# Sequence Changes in a Computed Minibinder Against a RidA Family Protein

## The target and the starting binder

One phenylalanine sets the character of this site. It is the only one there, and it sits in a loop of the target, among glycines, prolines and small nonpolar side chains. The target is a bacterial RidA family protein, possibly shown as a single domain; the family is known for clearing reactive enamine and imine intermediates. The binder is a 65-residue minibinder made of three helices.

Structures and binding outcomes alike are computed estimates drawn from predicted interfaces, and none has been measured.

Target sequence: MLDPKSVPLSPAIAAGDFLFLSGQIAFGPDGAMAGDDIASQTHQVFRNIQAVLATHGATLENVVNATVYLTDPEDFAAFNTVYADYFPGTPPARTTVIAGLLAGARVELTVIARQSSKDTASGPGM

Starting binder sequence: QAETAREEYSRQFYLALYFENVEQGEKNGVSDEDIEEFENQFEEYYENKDYKRIYKLLTEFIEKL

The two are predicted to dock like this:
């Protein structure tokens, strides 16, 4: 008997052509943080973002903005190395800051994606 | 304490993702039978804190969207 009103967030919300994602941290398949190093956590964050995007028929190529929260400035270079592999073309606009994060996360990442509603309504009817 | 907070955080997010997947499945015309099976499995795994099965279930259902 699960109640949708018991959860005060949406993994993504569409507004016009844009899809706004909740921030992602590196919880993995076991419900546990995926490793305790920045590279492992960054990979898992991207897997989680890709899952949310896929629910809406989107991919990382649709991402136009990224906001990055790191807990430790010494993680910046290693974070960037992993991050760059996920955006081999023109990367999205980005903000990166240092912040306290929940649940022992070293990184949290939120993205905004752009897709036309026509892209998702390309089925047979119309 | 940190482990408890991680569990609470992930449970909230899994539950939010579950509801979004049900909604998208309905919008995308996933069969009522497939949605009901997904809902029954998720409720069982969520109640039992079976996060490995929750993660697998969610990723498999997304493939149906």
């Amino acid at each position: 008997m699960l109640d949708p009103k018991s959860v005060p967030l949406s993994p993504a919300i569409a507004a016009g052509d844009f899809l706004f994602l909740s921030g992602q941290i590196a919880f993995g398949p076991d419900g546990a943080m995926a490793g305790d190093d920045i590279a492992s956590q960054t990979h898992q964050v991207f897997r989680n973002i890709q899952a949310v995007l896929a629910t809406h028929g989107a991919t990382l190529e649709n991402v136009v903005n990224a906001t990055v929260y790191l807990t430790d400035p010494e993680d910046f270079a290693a974070f960037n190395t992993v991050y760059a592999d996920y955006f081999p073309g023109t990367p999205p606009a980005r903000t990166t800051v240092i912040a306290g994060l929940l649940a022992g996360a070293r990184v949290e990442l939120t993205v905004i994606a752009r897709q036309s509603s026509k892209d998702t309504a390309s089925g047979p009817g119309m | 304490q940190a482990e408890t907070a991680r569990e609470e955080y992930s449970r909230q997010f899994y539950l939010a993702l579950y509801f979004e997947n049900v909604e998208q499945g309905e919008k995308n015309g996933v069969s009522d039978e497939d949605i009901e099976e997904f809902e029954n499995q998720f409720e069982e795994y969520y109640e039992n804190k079976d996060y490995k099965r929750i993660y697998k279930l969610l990723t498999e259902f997304i493939e149906k969207l």

The phenylalanine is F27 of the target. In the starting model, S10, F13 and Y14 of the binder's helix 1 pack against it. Further along the same helix, Y18 and F19 meet the target's L2, and E20 meets H56. Helix 2 adds contacts to L2, while helix 3 lies along the loop from G28 to G31 and reaches A51 and A54. Each round below applies its changes to the running best, which at first is this starting design.

### Round 1: Y14A/A16V

With Y14A/A16V, binding is predicted to come out weaker than for the running best, which stays as it is. Both residues sit on helix 1. Y14 packs on the target's F27 and its side chain hydrogen-bonds to the backbone of G28; A16 packs on L9 and P11. The new side chains are not placed reliably in the model, so their contacts cannot be read. Alanine does lack the ring and hydroxyl of tyrosine, which may account for part of the loss, but the two changes are not separated.

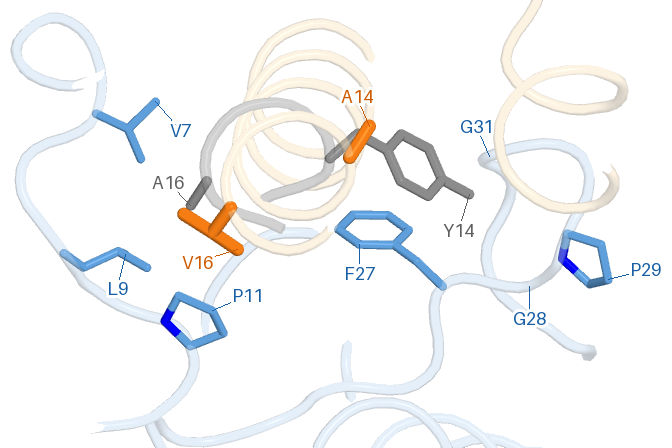
Close-up of Y14A/A16V near the target's L9, P11, F27 and G28, with the old side chains in gray, the new ones in orange and the target's residues in blue. Dashes in these pictures mark polar contacts in a single prediction; a bond that most other predictions lack is treated as absent in the text.

### Round 2: E43D/Y46Q

Assessed with E43D/Y46Q, the binder is predicted to underperform the running best, and neither change is kept. E43 and Y46 are helix 2 residues that both pack on the target's L2. Their replacements again have no dependable placement. One possible reason is that glutamine offers nonpolar L2 less than a tyrosine ring does, though the shorter acid at 43 could also contribute.

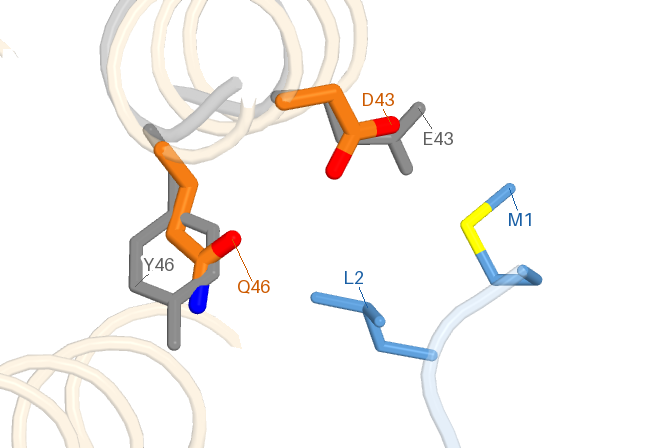
Close-up of E43D/Y46Q beside the target's M1 and L2.

### Round 3: Y18H

Y18H is predicted to leave the binder holding the target just as the running best does, and the tyrosine stays. Y18, on helix 1, packs on the target's L2 and nothing else. H18 keeps only a marginal contact there. The loss of packing seems to cost little, perhaps because L2 is still covered by other binder residues.

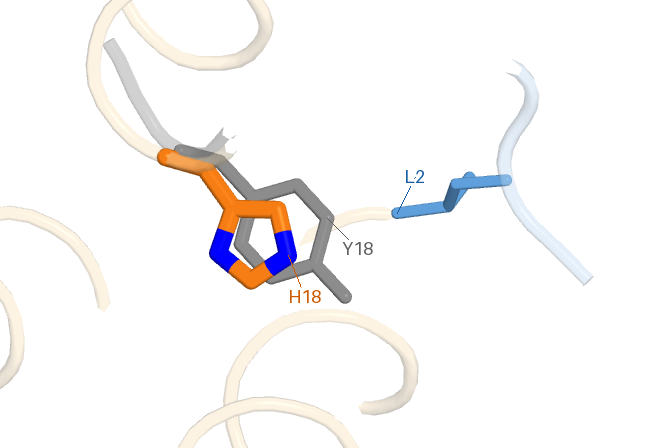
Close-up of Y18H beside the target's L2.

### Round 4: E20H

With E20H, binding is predicted to come out stronger than for the running best, and H20 is carried forward. On helix 1, E20 packs on the target's P11 and H56 and hydrogen-bonds to H56. H20 keeps these contacts, adds packing on A12 and T55, and gains a hydrogen bond to T55. A likely reason is that an imidazole ring can both pack and hydrogen-bond in this mixed pocket. The gain comes even though F13 and Y14 lose their packing on F27.

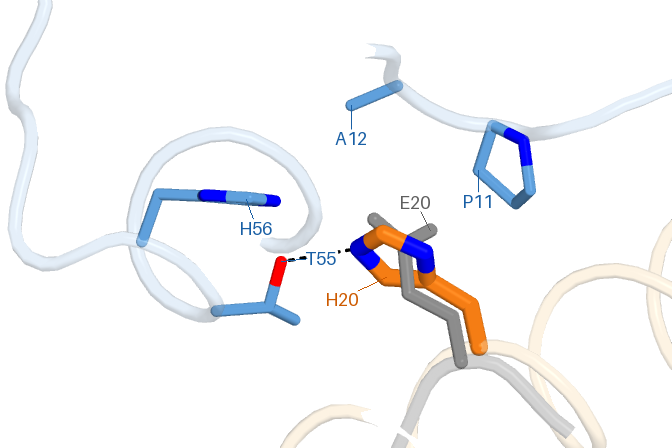
Close-up of E20H among the target's P11, A12, T55 and H56.

### Round 5: S10L

Assessed with S10L, the binder is predicted to outperform the running best, and L10 joins H20. In the running best, S10 packs on the target's F27 and its side chain hydrogen-bonds to the backbone of G31. L10 gives up that bond but packs on both residues. The larger nonpolar side chain probably suits F27 better than a small polar one. Elsewhere, Y14 loses its hydrogen bond to G28, so the gain is not a matter of more contacts everywhere.

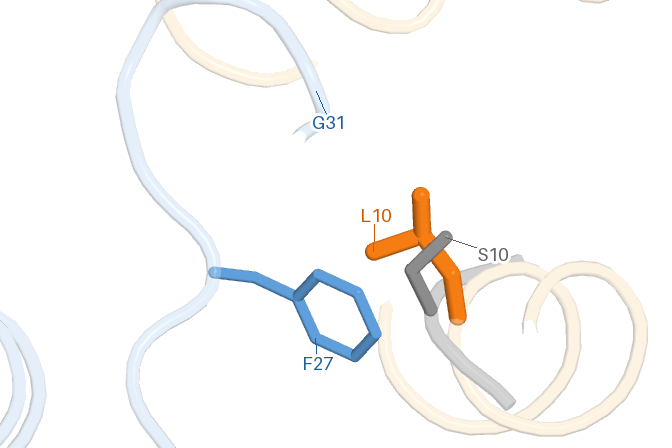
Close-up of S10L beside the target's F27 and G31.

### Round 6: Q24E/K52M

Q24E/K52M is predicted to make the binder hold the target more loosely, so both changes are dropped. Q24, near the end of helix 1, packs on the target's H56, and E24 does the same. K52, on helix 3, packs on D30, and so does M52. With the contacts nearly unchanged, charge is the plausible difference: methionine removes a positive charge beside the acidic D30. The part played by E24 remains unknown.

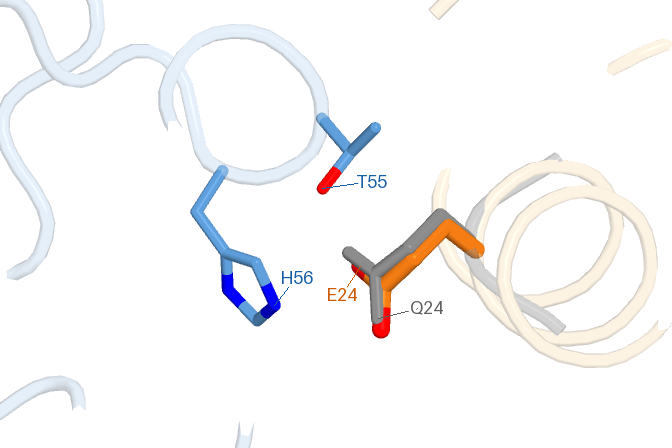
Close-up of Q24E beside the target's T55 and H56.

### Round 7: Q12S

With Q12S, binding is predicted to come out about equal to the running best, which keeps its glutamine. Q12, on helix 1, packs on the target's V7, P8 and L9, whereas S12 has only a slight contact with V7. Contacts between a polar side chain and these nonpolar residues may simply be worth little.

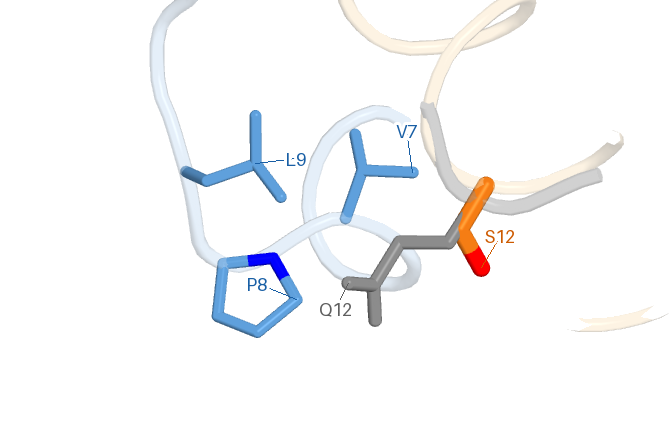
Close-up of Q12S near the target's V7, P8 and L9.

### Round 8: Y9N

Assessed with Y9N, the binder is predicted to underperform the running best, and Y9 stays. This helix 1 tyrosine packs on the target's I25, F27, L102 and A103. N9 loses I25 and only grazes the other three. Asparagine is smaller, polar and without a ring, which probably makes it a poor filler for such a nonpolar patch. F13 regains packing on F27, but evidently without making up the difference.

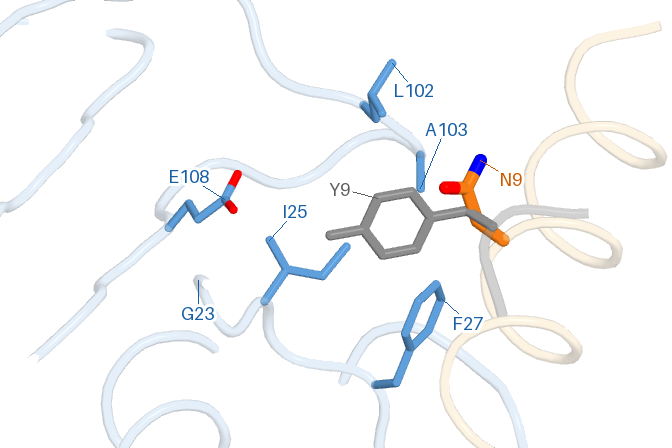
Close-up of Y9N near the target's I25, F27, L102 and A103.

### Round 9: F19L/H20E

F19L/H20E is predicted to make the binder hold the target more loosely, and the running best is unchanged. F19, on helix 1, packs on the target's L2, D3, P4 and V7, while L19 retains only P4. E20 recovers a hydrogen bond to H56 but loses the one to T55 and the packing on A12. Round 4 already favors histidine over glutamate at 20, so the reversal probably costs something; how much the smaller L19 adds cannot be told.

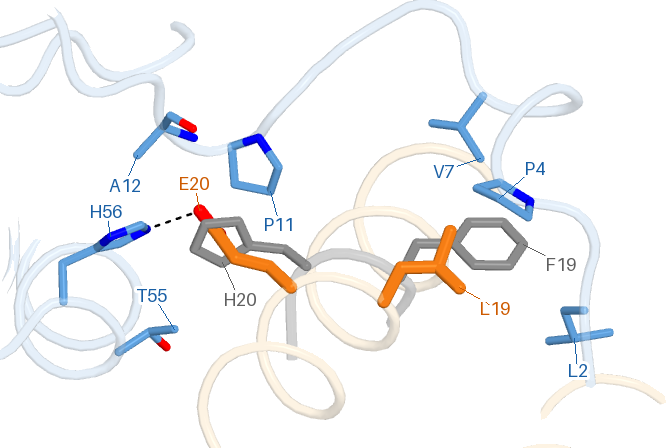
Close-up of F19L/H20E near the target's L2, P4, P11, T55 and H56.

### Round 10: F13R/E60D

With F13R/E60D, binding is predicted to come out stronger than for the running best, and both changes are carried forward. F13, on helix 1, packs on the target's L9 and Q24. R13 instead hydrogen-bonds to Q24 and packs on F27. Position 60, on helix 3, has no steady target contact before or after. Arginine's ability to pair polar contact with packing on an aromatic ring may explain the gain, but E60D is not tested apart from it.

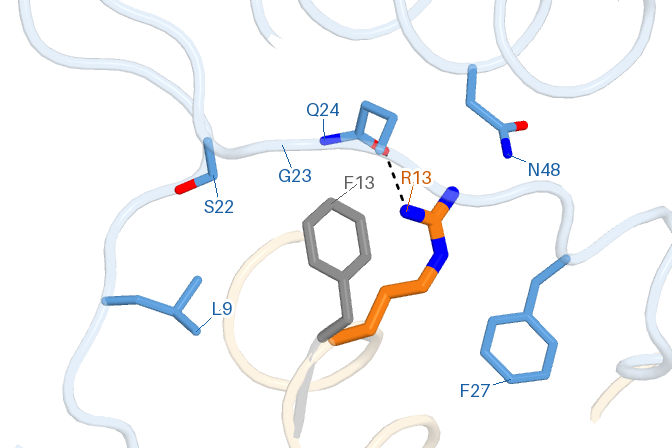
Close-up of F13R near the target's L9, Q24 and F27.

### Round 11: E23R

Assessed with E23R, the binder is predicted to perform like the running best, and E23 remains. This helix 1 residue has no steady contact with the target, and R23 makes only a faint one with the target's S10. Even reversing the charge matters little here, presumably because the side chain lies outside the main contacts.

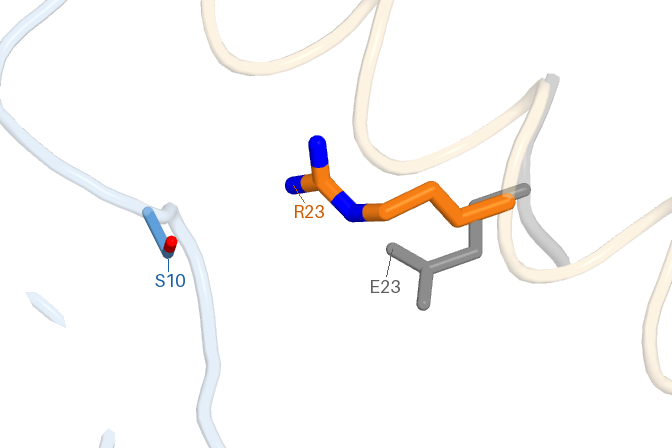
Close-up of E23R beside the target's S10.

### Round 12: R6Q/T59M

R6Q/T59M is predicted to make the binder hold the target more tightly, and both changes are kept. R6, near the start of helix 1, packs on the target's F27; Q6 packs on A103 instead. On helix 3, T59 has no steady contact, whereas M59 packs on A51. Nonpolar methionine plausibly suits that alanine, but the pair shares the credit. R13 now also hydrogen-bonds through its side chain to the backbone of G23.

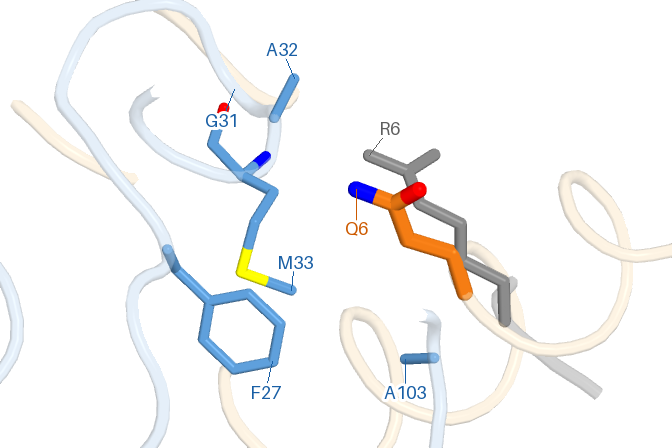
Close-up of R6Q near the target's F27, M33 and A103.

### Round 13: R13Q/I62M

With R13Q/I62M, binding is predicted to come out weaker than for the running best, so R13 and I62 stay. R13 hydrogen-bonds to the backbone of the target's G23; Q13 packs on F27 without that bond. On helix 3, I62 packs on A51, A54 and T55, and M62 loses A54. The missing hydrogen bond is a reasonable suspect, though I62M may share the blame.

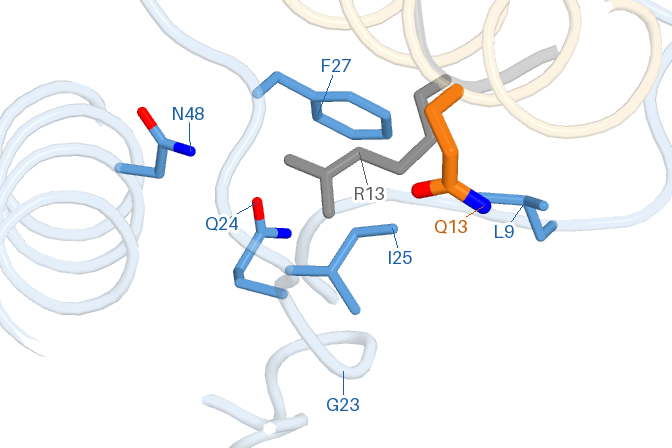
Close-up of R13Q near the target's G23, Q24 and F27.

### Round 14: Q24M/K52Y

Assessed with Q24M/K52Y, the binder is predicted to underperform the running best, and neither change is adopted. M24 packs on the target's T55 as well as H56, so it gains contact. Y52 trades K52's packing on D30 for packing on P29, with a backbone-to-backbone hydrogen bond to P29. As in round 6, a positive charge beside D30 disappears, which may be the cost, but position 24 changes both times too.

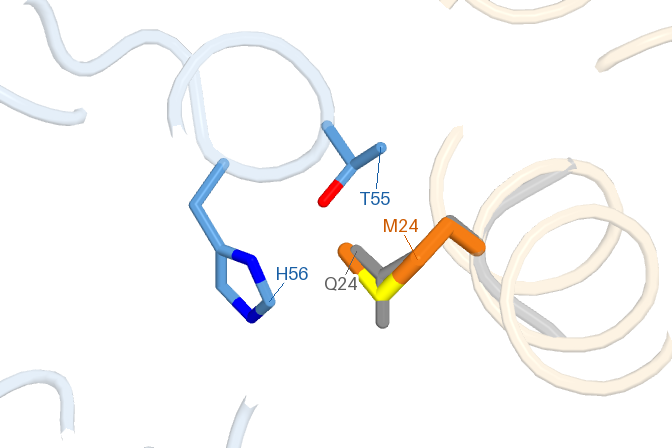
Close-up of Q24M beside the target's T55 and H56.

### Round 15: R53K

R53K is predicted to leave the binder holding the target just as the running best does, and R53 stays. This helix 3 residue has no steady target contact in either form. The change also preserves the positive charge, so a neutral result is unsurprising.

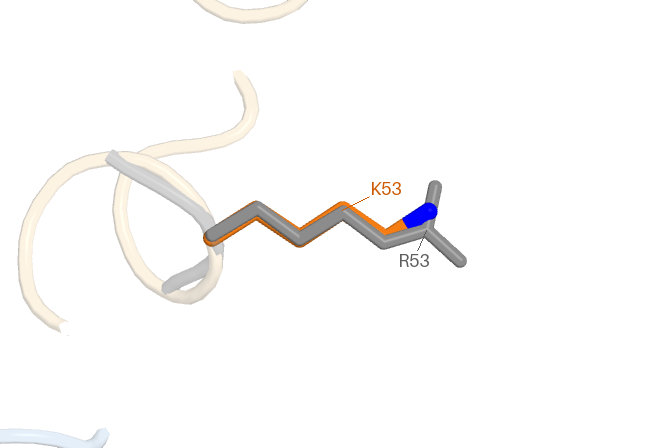
Close-up of R53K, with no target residue close enough to be drawn.

### Round 16: E8K

With E8K, binding is predicted to come out about equal to the running best, which is retained. Neither E8 nor K8, on helix 1, has a steady target contact. R13 gains a salt bridge with the target's E108, yet the prediction does not improve; the contacts do not explain why.

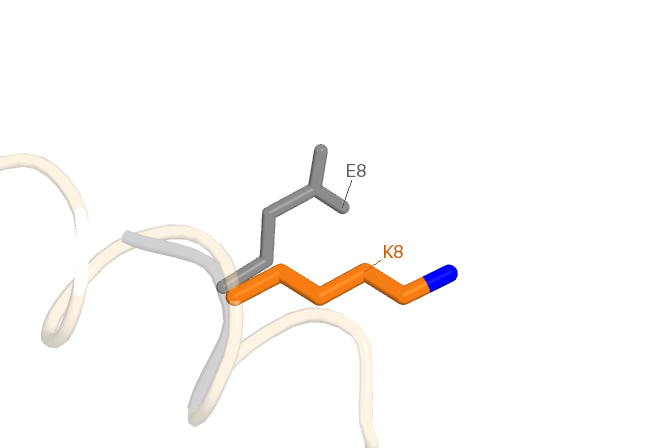
Close-up of E8K, with no target residue close enough to be drawn.

### Round 17: Y9I/A16Q

Assessed with Y9I/A16Q, the binder is predicted to underperform the running best by a wide margin, and both changes are rejected. I9 still packs on the target's F27, L102 and A103 but loses I25. Q16 keeps L9 and P11 and adds V7. Since so much contact survives, the loss of the tyrosine ring is a plausible cause, though A16Q may contribute.

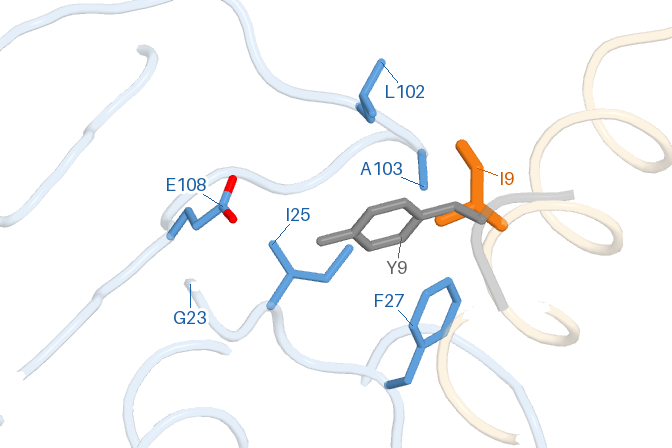
Close-up of Y9I near the target's I25, F27, L102 and A103.

## The final design

The overall best is the design from round 12, carrying E20H, S10L, F13R/E60D and R6Q/T59M. It is predicted to bind far better than the starting design.

Final binder sequence: QAETAQEEYLRQRYLALYFHNVEQGEKNGVSDEDIEEFENQFEEYYENKDYKRIYKLLMDFIEKL

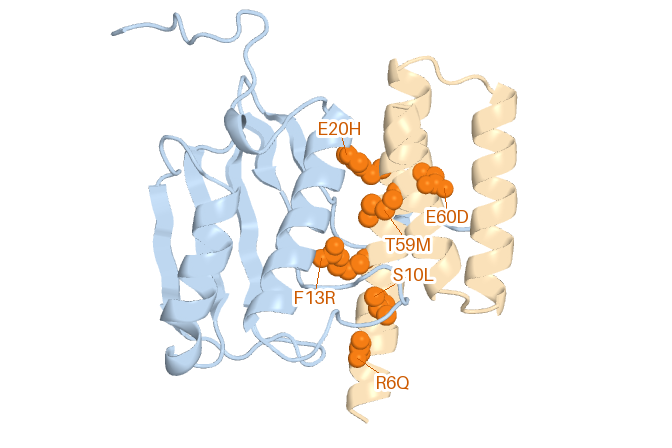
The whole final complex, with the target in pale blue, the binder in pale orange and the side chains that differ from the start as orange spheres.

## What this target wants from a binder

The predictions favor a binder whose first helix carries most of the interface. Position 9 calls for an aromatic side chain against I25, F27, L102 and A103 of the target: asparagine falls short alone, and isoleucine does so alongside A16Q. Position 10 favors nonpolar leucine over serine beside F27. Position 20 favors histidine over glutamate, where it can pack and hydrogen-bond around T55. These last two preferences rest on single changes.

Other lessons are less certain. Arginine looks best at 13, near G23 and F27, but both tests there include a second change. Small alanine at 16 and phenylalanine at 19 look worth keeping, again on paired evidence. Q6 and M59 are favored only as a pair. On helix 3, lysine at 52 beside D30 seems preferable to methionine or tyrosine, though Q24 changes each time. On helix 2, E43 and Y46 are best left together against L2.

Positions 8, 12, 18, 23 and 53 tolerate the changes tried, so they offer room for other design needs. What the predictions advise against is removing the ring at 9, or counting contacts as if all were equal: Q12 can lose most of its packing at little cost, and a new salt bridge to E108 brings no visible gain.